# Fitting a minibinder to DNA-3-methyladenine glycosylase II

How does a small helical protein grip a surface where charged side chains, exposed backbone and nonpolar patches lie side by side? Covering a nonpolar patch releases water, but covering a polar group costs energy unless that group gains a new partner. This is the problem posed by a site on DNA-3-methyladenine glycosylase II from Klebsiella pneumoniae.

The target sequence is: MVSLAQARPGLRLPGALDAFEQAVRAVLGQLVSVAMAARLTAKVAAGWGEPLAEAPGSVLFPTPEALSRADPQALKALGMPLRRAEALIHLARAALSGELPLTAPADIDAGLRQLQTLPGIGRWTANYFALRGWQAKDIFLPDDYLIKQRFPGMTPAAIARYDRRWQPMRSYALLHIWYTDDWAPAAE

The starting binder, 64 residues long, is: GFEEILEILQSLYDNDKGAYEELRDSVMNEADDLDTSDPDEFEKYYEYQKLILRIEAYVDRKNQ

All structures and binding effects here are computed, not measured, and may be mistaken. Each design is built on and compared with the template, the best binder so far. Target residues are labelled as such, and all others belong to the binder.

## Helix 2 and its neighbours

The first design is M28F/N29D/D32L/T36S. In the template, M28 rests on target L31 and P81, N29 touches target R83, and D32 forms a salt bridge with target R84. The loop residue T36 hydrogen-bonds to target D143 and, through its backbone, to target R123. Where does this design stand relative to the template?

It is predicted to fall behind. No reliable pose emerges, so the new contacts are unknown and no single replacement can be blamed.

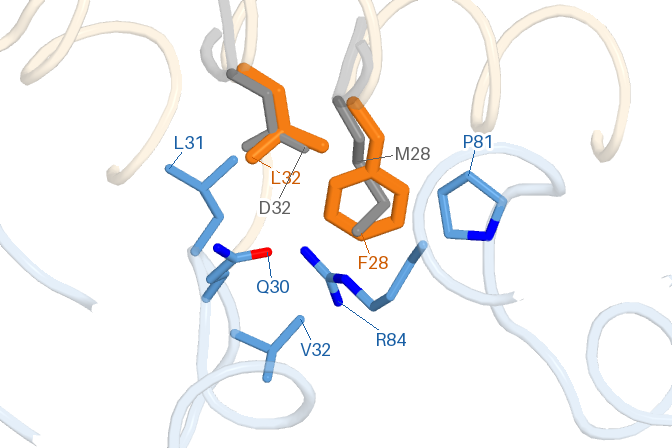
M28F and D32L near target L31, P81 and R84, with old side chains gray, new ones orange and target residues blue. Here and below, any dashes link polar atoms that lie close in one sampled model; the discussion ignores those that don't recur across predictions.

D32M/I52S replaces the aspartate paired with target R84 and a helix 3 isoleucine lying against target V32. Does this design show enhanced affinity over the template?

Yes, predicted affinity is enhanced, and it becomes the template. M32 lies against target Q30 and L31, while S52 hydrogen-bonds to the backbone of target L31. Other contacts shift, with Y46 reaching target Q149 and M28 leaving target L31. Covering that leucine's side chain while satisfying its backbone may outweigh the lost salt bridge, though the two replacements cannot be judged separately.

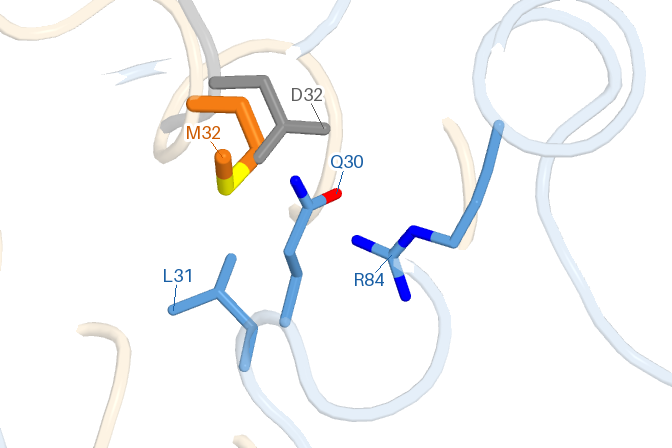
D32M beside target Q30, L31 and R84.

N29R/A31V changes the asparagine touching target R83 and the alanine touching target L31. Does it disrupt the binder's association with the target?

Yes, modelled association is severely disrupted, and the template stays. Without a dependable pose, the explanation is tentative: R29 may repel target R83, and valine, which is bulkier than alanine and less suited to a helix, may crowd target L31.

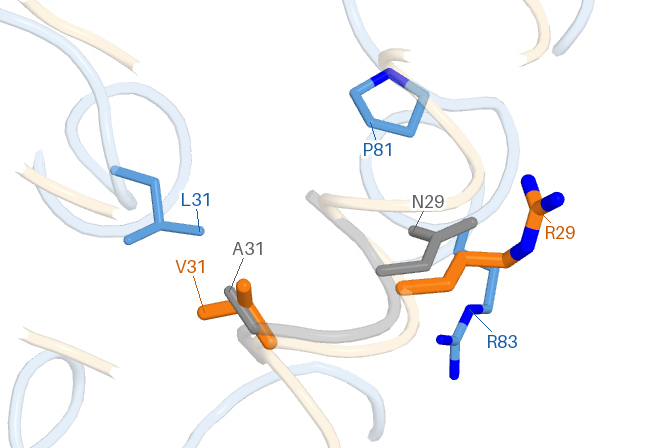
N29R and A31V laid onto the template's pose, with target L31, P81 and R83.

D33 forms a salt bridge with target R83, and F42 on helix 3 nestles among target P142, K148, P156 and I159. If the binder carried D33S/F42H, would binding get stronger?

No, it is predicted to weaken, so neither replacement is kept. S33 finds no lasting partner. H42 hydrogen-bonds to target D143 and still touches target P156, but gives up the phenylalanine's other contacts. The new hydrogen bond probably cannot repay the loss of both an ion pair and nonpolar packing.

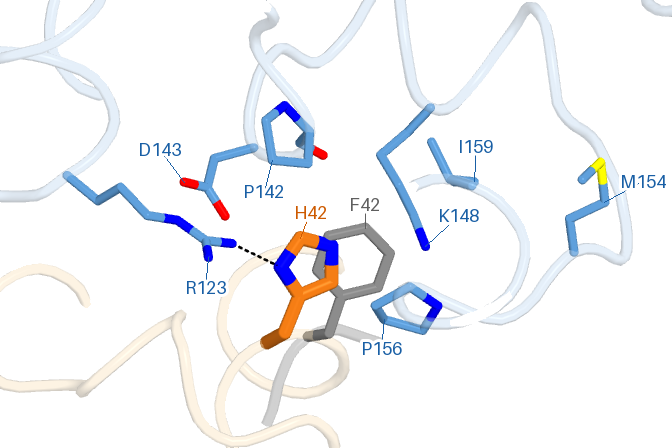
F42H among target residues including P142, D143, K148, P156 and I159.

## The loop and the face of helix 3

In E7N/S37K/P39D/Q49H, the original residues differ in how closely they engage. E7 on helix 1 has no stable target contact, S37 grazes target R123 and P156, and P39 just brushes target P156. Q49 hydrogen-bonds to the backbone of target D143 and leans on target Y145. Where does this design stand against the template?

It is computed to be ahead, and all four replacements carry forward. K37 now lies against target R123 and D39 against target T155, while N7 remains out of contact. H49 gives up the backbone hydrogen bond but touches both target L31 and Y145, and L53 and E56 pick up contact with target V32. Broader packing may explain the gain, although no replacement is tested alone.

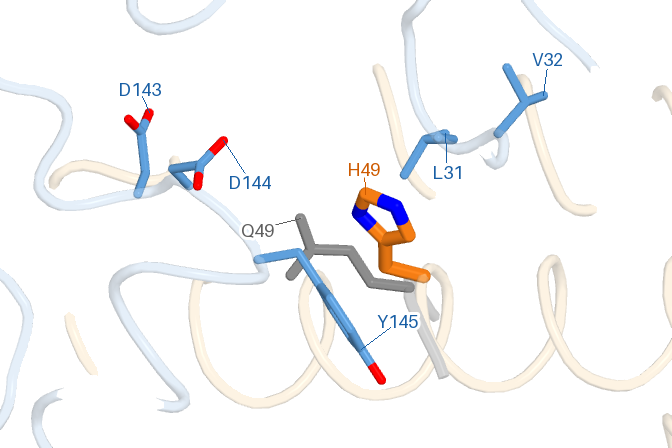
Q49H with target L31, V32, D143, D144 and Y145.

T36F/L53H alters the threonine that hydrogen-bonds to target D143 and R123, and the leucine seated against target V32, S33 and Y145. Is affinity enhanced over the template?

No, predicted affinity is greatly diminished, and the design is dropped. F36 touches both of the threonine's partners and keeps the backbone bond to target R123, but has no hydroxyl to offer target D143. H53 loses target V32. The likely costs are an aspartate deprived of its partner and a polar ring in a space that suits leucine.

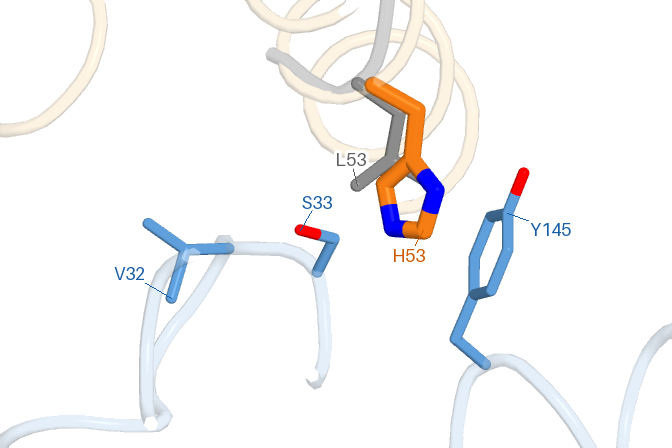
L53H beside target V32, S33 and Y145.

D39L/L53Y changes the aspartate on target T155, along with the same leucine on target V32, S33 and Y145. Does it disrupt association?

Yes, the prediction is a severe disruption, with no trustworthy pose, and the template is retained. Tyrosine may be too large for position 53. Aspartate also tends to stabilize the start of a helix, a benefit that L39 would forfeit.

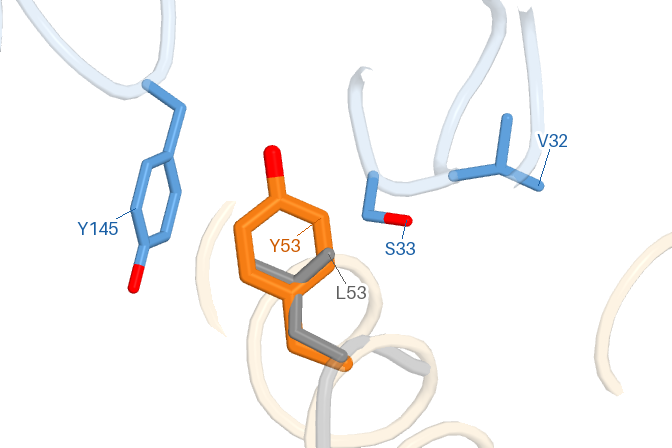
L53Y with target V32, S33 and Y145.

D39Y/L53F puts aromatic rings at those same positions, one facing target T155 and the other target V32, S33 and Y145. If the binder carried this pair, would binding get stronger?

No, it is expected to weaken greatly, and the pair is set aside. Both rings keep their predecessors' partners, yet T36 loses its backbone bond to target R123 and its packing against target D143. The added bulk may shift the binder enough to loosen the loop, so keeping the same neighbours need not mean keeping the same fit.

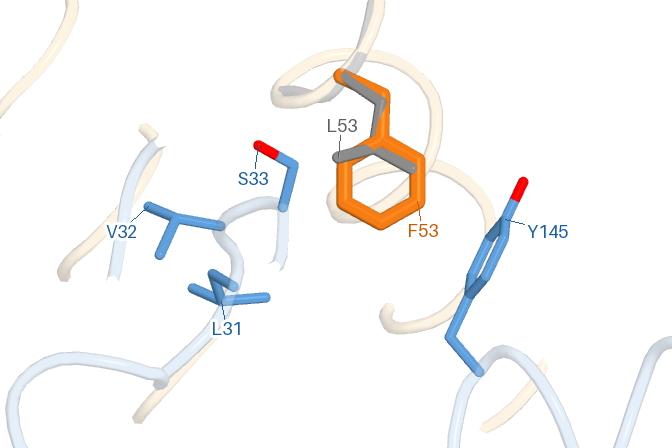
L53F with target L31, V32, S33 and Y145.

M28F/K37D/F42S/Y46H spans the interface. In the template, M28 touches target P81 and K37 touches target R123. F42 covers target D143, K148 and P156, and Y46 lies along target Y145 and K148. Where does this design stand relative to the template?

It is predicted to be far behind and is not kept. F28 reaches target L31, P81 and R84, D37 forms a salt bridge with target R123, and H46 keeps the tyrosine's partners. However, S42 holds only target P156, and T36 lets go of target D143. The losses around position 42 and the loop plausibly outweigh the added contacts.

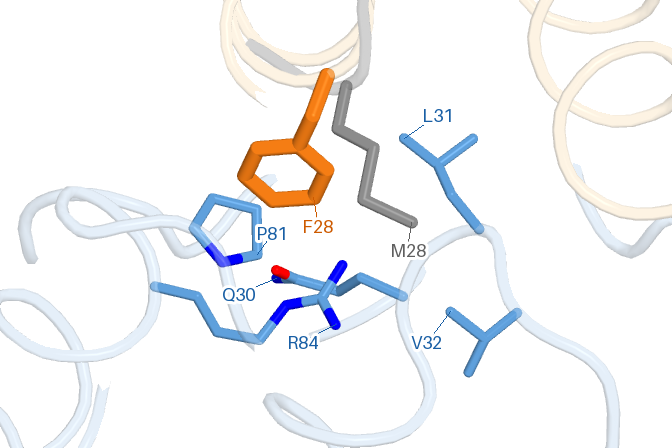
M28F among target Q30, L31, V32, P81 and R84.

## Around target S33 and R83

L53Y/E56S changes the leucine on target V32, S33 and Y145 and a glutamate one helical turn away. E56 touches target V32 and M36 and hydrogen-bonds to the side chain and backbone of target S33. Does this design show enhanced affinity?

No, computed affinity is sharply diminished, and the template stands. Y53 keeps the leucine's neighbours, but S56 touches only target V32 and M36, and T36 loses its backbone bond to target R123. Serine is probably too short to reproduce the glutamate's hydrogen bonds, and the ring at 53 may add its own penalty.

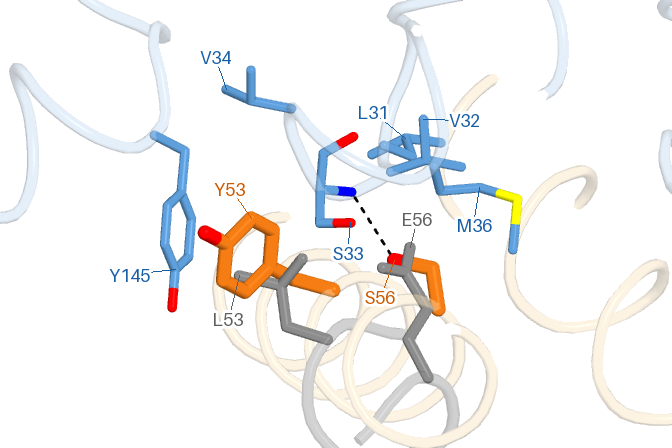
E56S and L53Y near target residues including V32, S33, M36 and Y145.

D33G/L53I removes the side chain paired with target R83 and exchanges the leucine on target V32, S33 and Y145 for its isomer. Does it disrupt association?

Yes, association is heavily disrupted in the prediction, so both replacements are discarded. G33 makes no lasting contact and I53 loses target V32, although H49 gains a hydrogen bond to that valine's backbone. Glycine probably costs helix stability as well as the salt bridge, and isoleucine's branching near the backbone may fit less well.

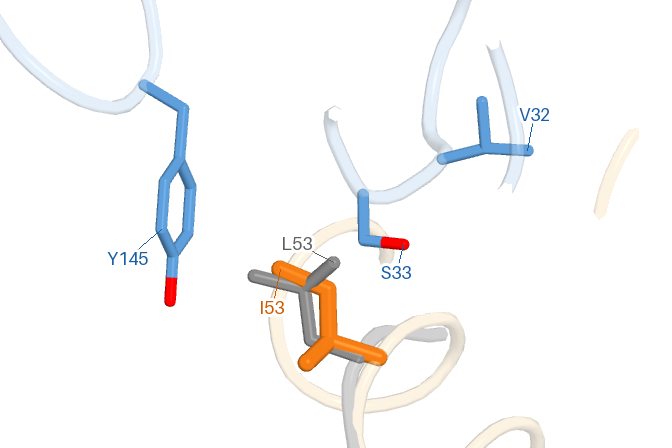
L53I beside target V32, S33 and Y145.

N29 touches target R83, whereas E47 on helix 3 has no regular partner on the target. If the binder carried N29D/E47F, would binding get stronger?

Yes, it is predicted to strengthen, and this design becomes the template. D29 still touches target R83, without a modelled salt bridge, and F47 stays out of contact. T36 loses its backbone bond to target R123, and E56 leaves target V32. These contacts do not explain the gain, though a negative charge near the arginine may help. N29D also appears in the first design, which is predicted to bind less well, so the accompanying replacements evidently matter.

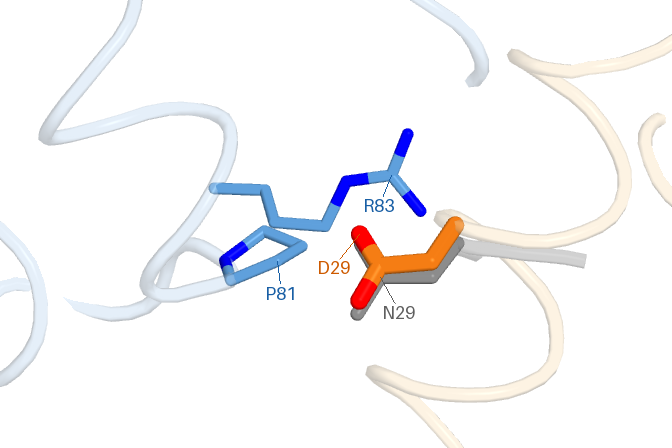
N29D next to target P81 and R83.

## The rim and outer surface

R24Y/E56Y replaces a helix 2 arginine that only skims target G79, and the glutamate that hydrogen-bonds to target S33 and touches target M36. Where does this design stand against the template?

It is computed to be far behind, with no settled pose, and is not carried forward. Since R24 makes so little contact, the likelier cause is the exchange of the E56 carboxylate for a bulky ring.

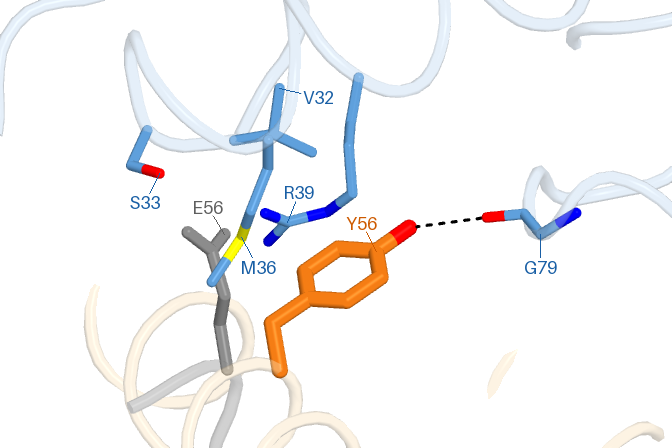
E56Y with target V32, S33, M36, R39 and G79.

S11N/S26A changes serines on helices 1 and 2, neither of which keeps contact with the target. Is affinity enhanced over the template?

Yes, modelled affinity is enhanced, and both replacements join the template. Neither new residue engages the target, so contacts offer no explanation. Alanine favors helices more than serine does and may steady helix 2.

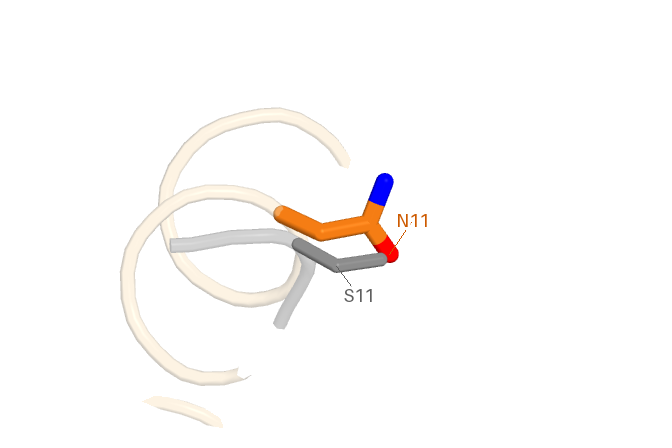
S11N, with no target residue close enough to be drawn.

## Across the binding face

M28R/T36Q/Y46T/E56R changes residues that all meet the target. M28 rests on target L31 and P81, T36 hydrogen-bonds to target D143, Y46 lies along target Y145 and K148, and E56 holds target S33 and touches target M36. Does this set disrupt association?

Yes, predicted association is severely disrupted, and the template is unchanged. The pose is too uncertain to assign contacts. The arginines may be repelled by a site already rich in positive charge, and threonine probably covers much less surface than Y46.

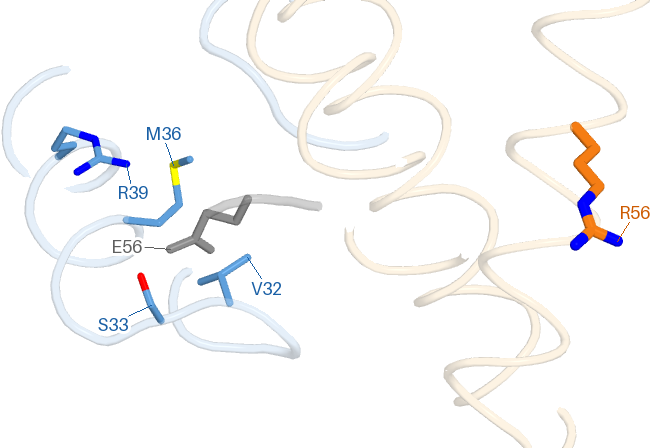
E56R laid onto the template's pose, with target V32, S33, M36 and R39.

D29S/F42L/Y46F/E56A alters D29 beside target R83, F42 on target D143, K148 and P156, Y46 on target Y145 and K148, and E56 at target S33 and M36. If the binder carried these replacements, would binding get stronger?

No, it is expected to become far weaker, and the template remains. No reliable pose is found. Alanine cannot make the glutamate's hydrogen bonds, which is a plausible cause, but the lost charge at 29, ring at 42 or hydroxyl at 46 could also contribute.

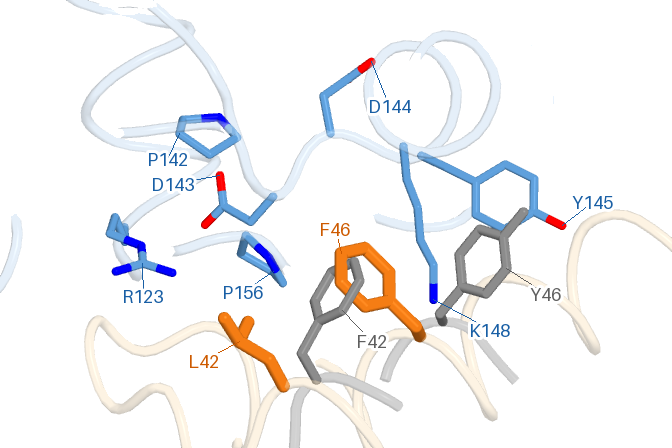
Y46F and F42L near target residues including D143, Y145, K148 and P156.

## The whole interface

The best design carries E7N/S11N/S26A/N29D/D32M/S37K/P39D/E47F/Q49H/I52S. It is predicted to bind far better than the starting binder, and its interface is modelled with confidence.

Its sequence is: GFEEILNILQNLYDNDKGAYEELRDAVMDEAMDLDTKDDDEFEKYYFYHKLSLRIEAYVDRKNQ

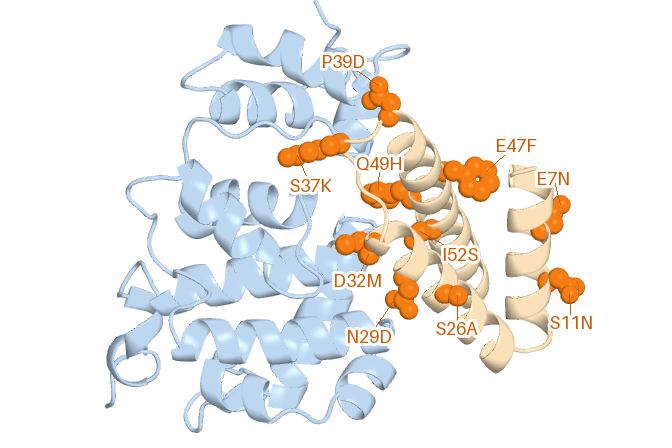
The final complex, with the target pale blue, the binder pale orange and side chains that differ from the start as orange spheres.

What does this target want from a binder? Because replacements always come in groups, each preference is an inference. The predictions favor surrounding target L31 with M28, A31, M32, Y45 and H49, while a small polar residue, S52, bonds to its backbone. They favor covering target Y145 with Y46, H49, K50 and a leucine at 53, and placing a phenylalanine at 42 against target K148 and P156.

Around this packing, the predictions favor matched polar partners: glutamate at 56 for target S33, threonine at 36 for target D143, and aspartates at 29 and 33 near target R83. D60 pairs with target R39, though no design tests it. Positions outside the interface can also improve predicted binding.

The predictions argue against rings or isoleucine at 53, smaller or more polar residues at 42, and the loss of the carboxylates at 33 and 56. They also disfavor designs that point new arginines toward this positively charged surface.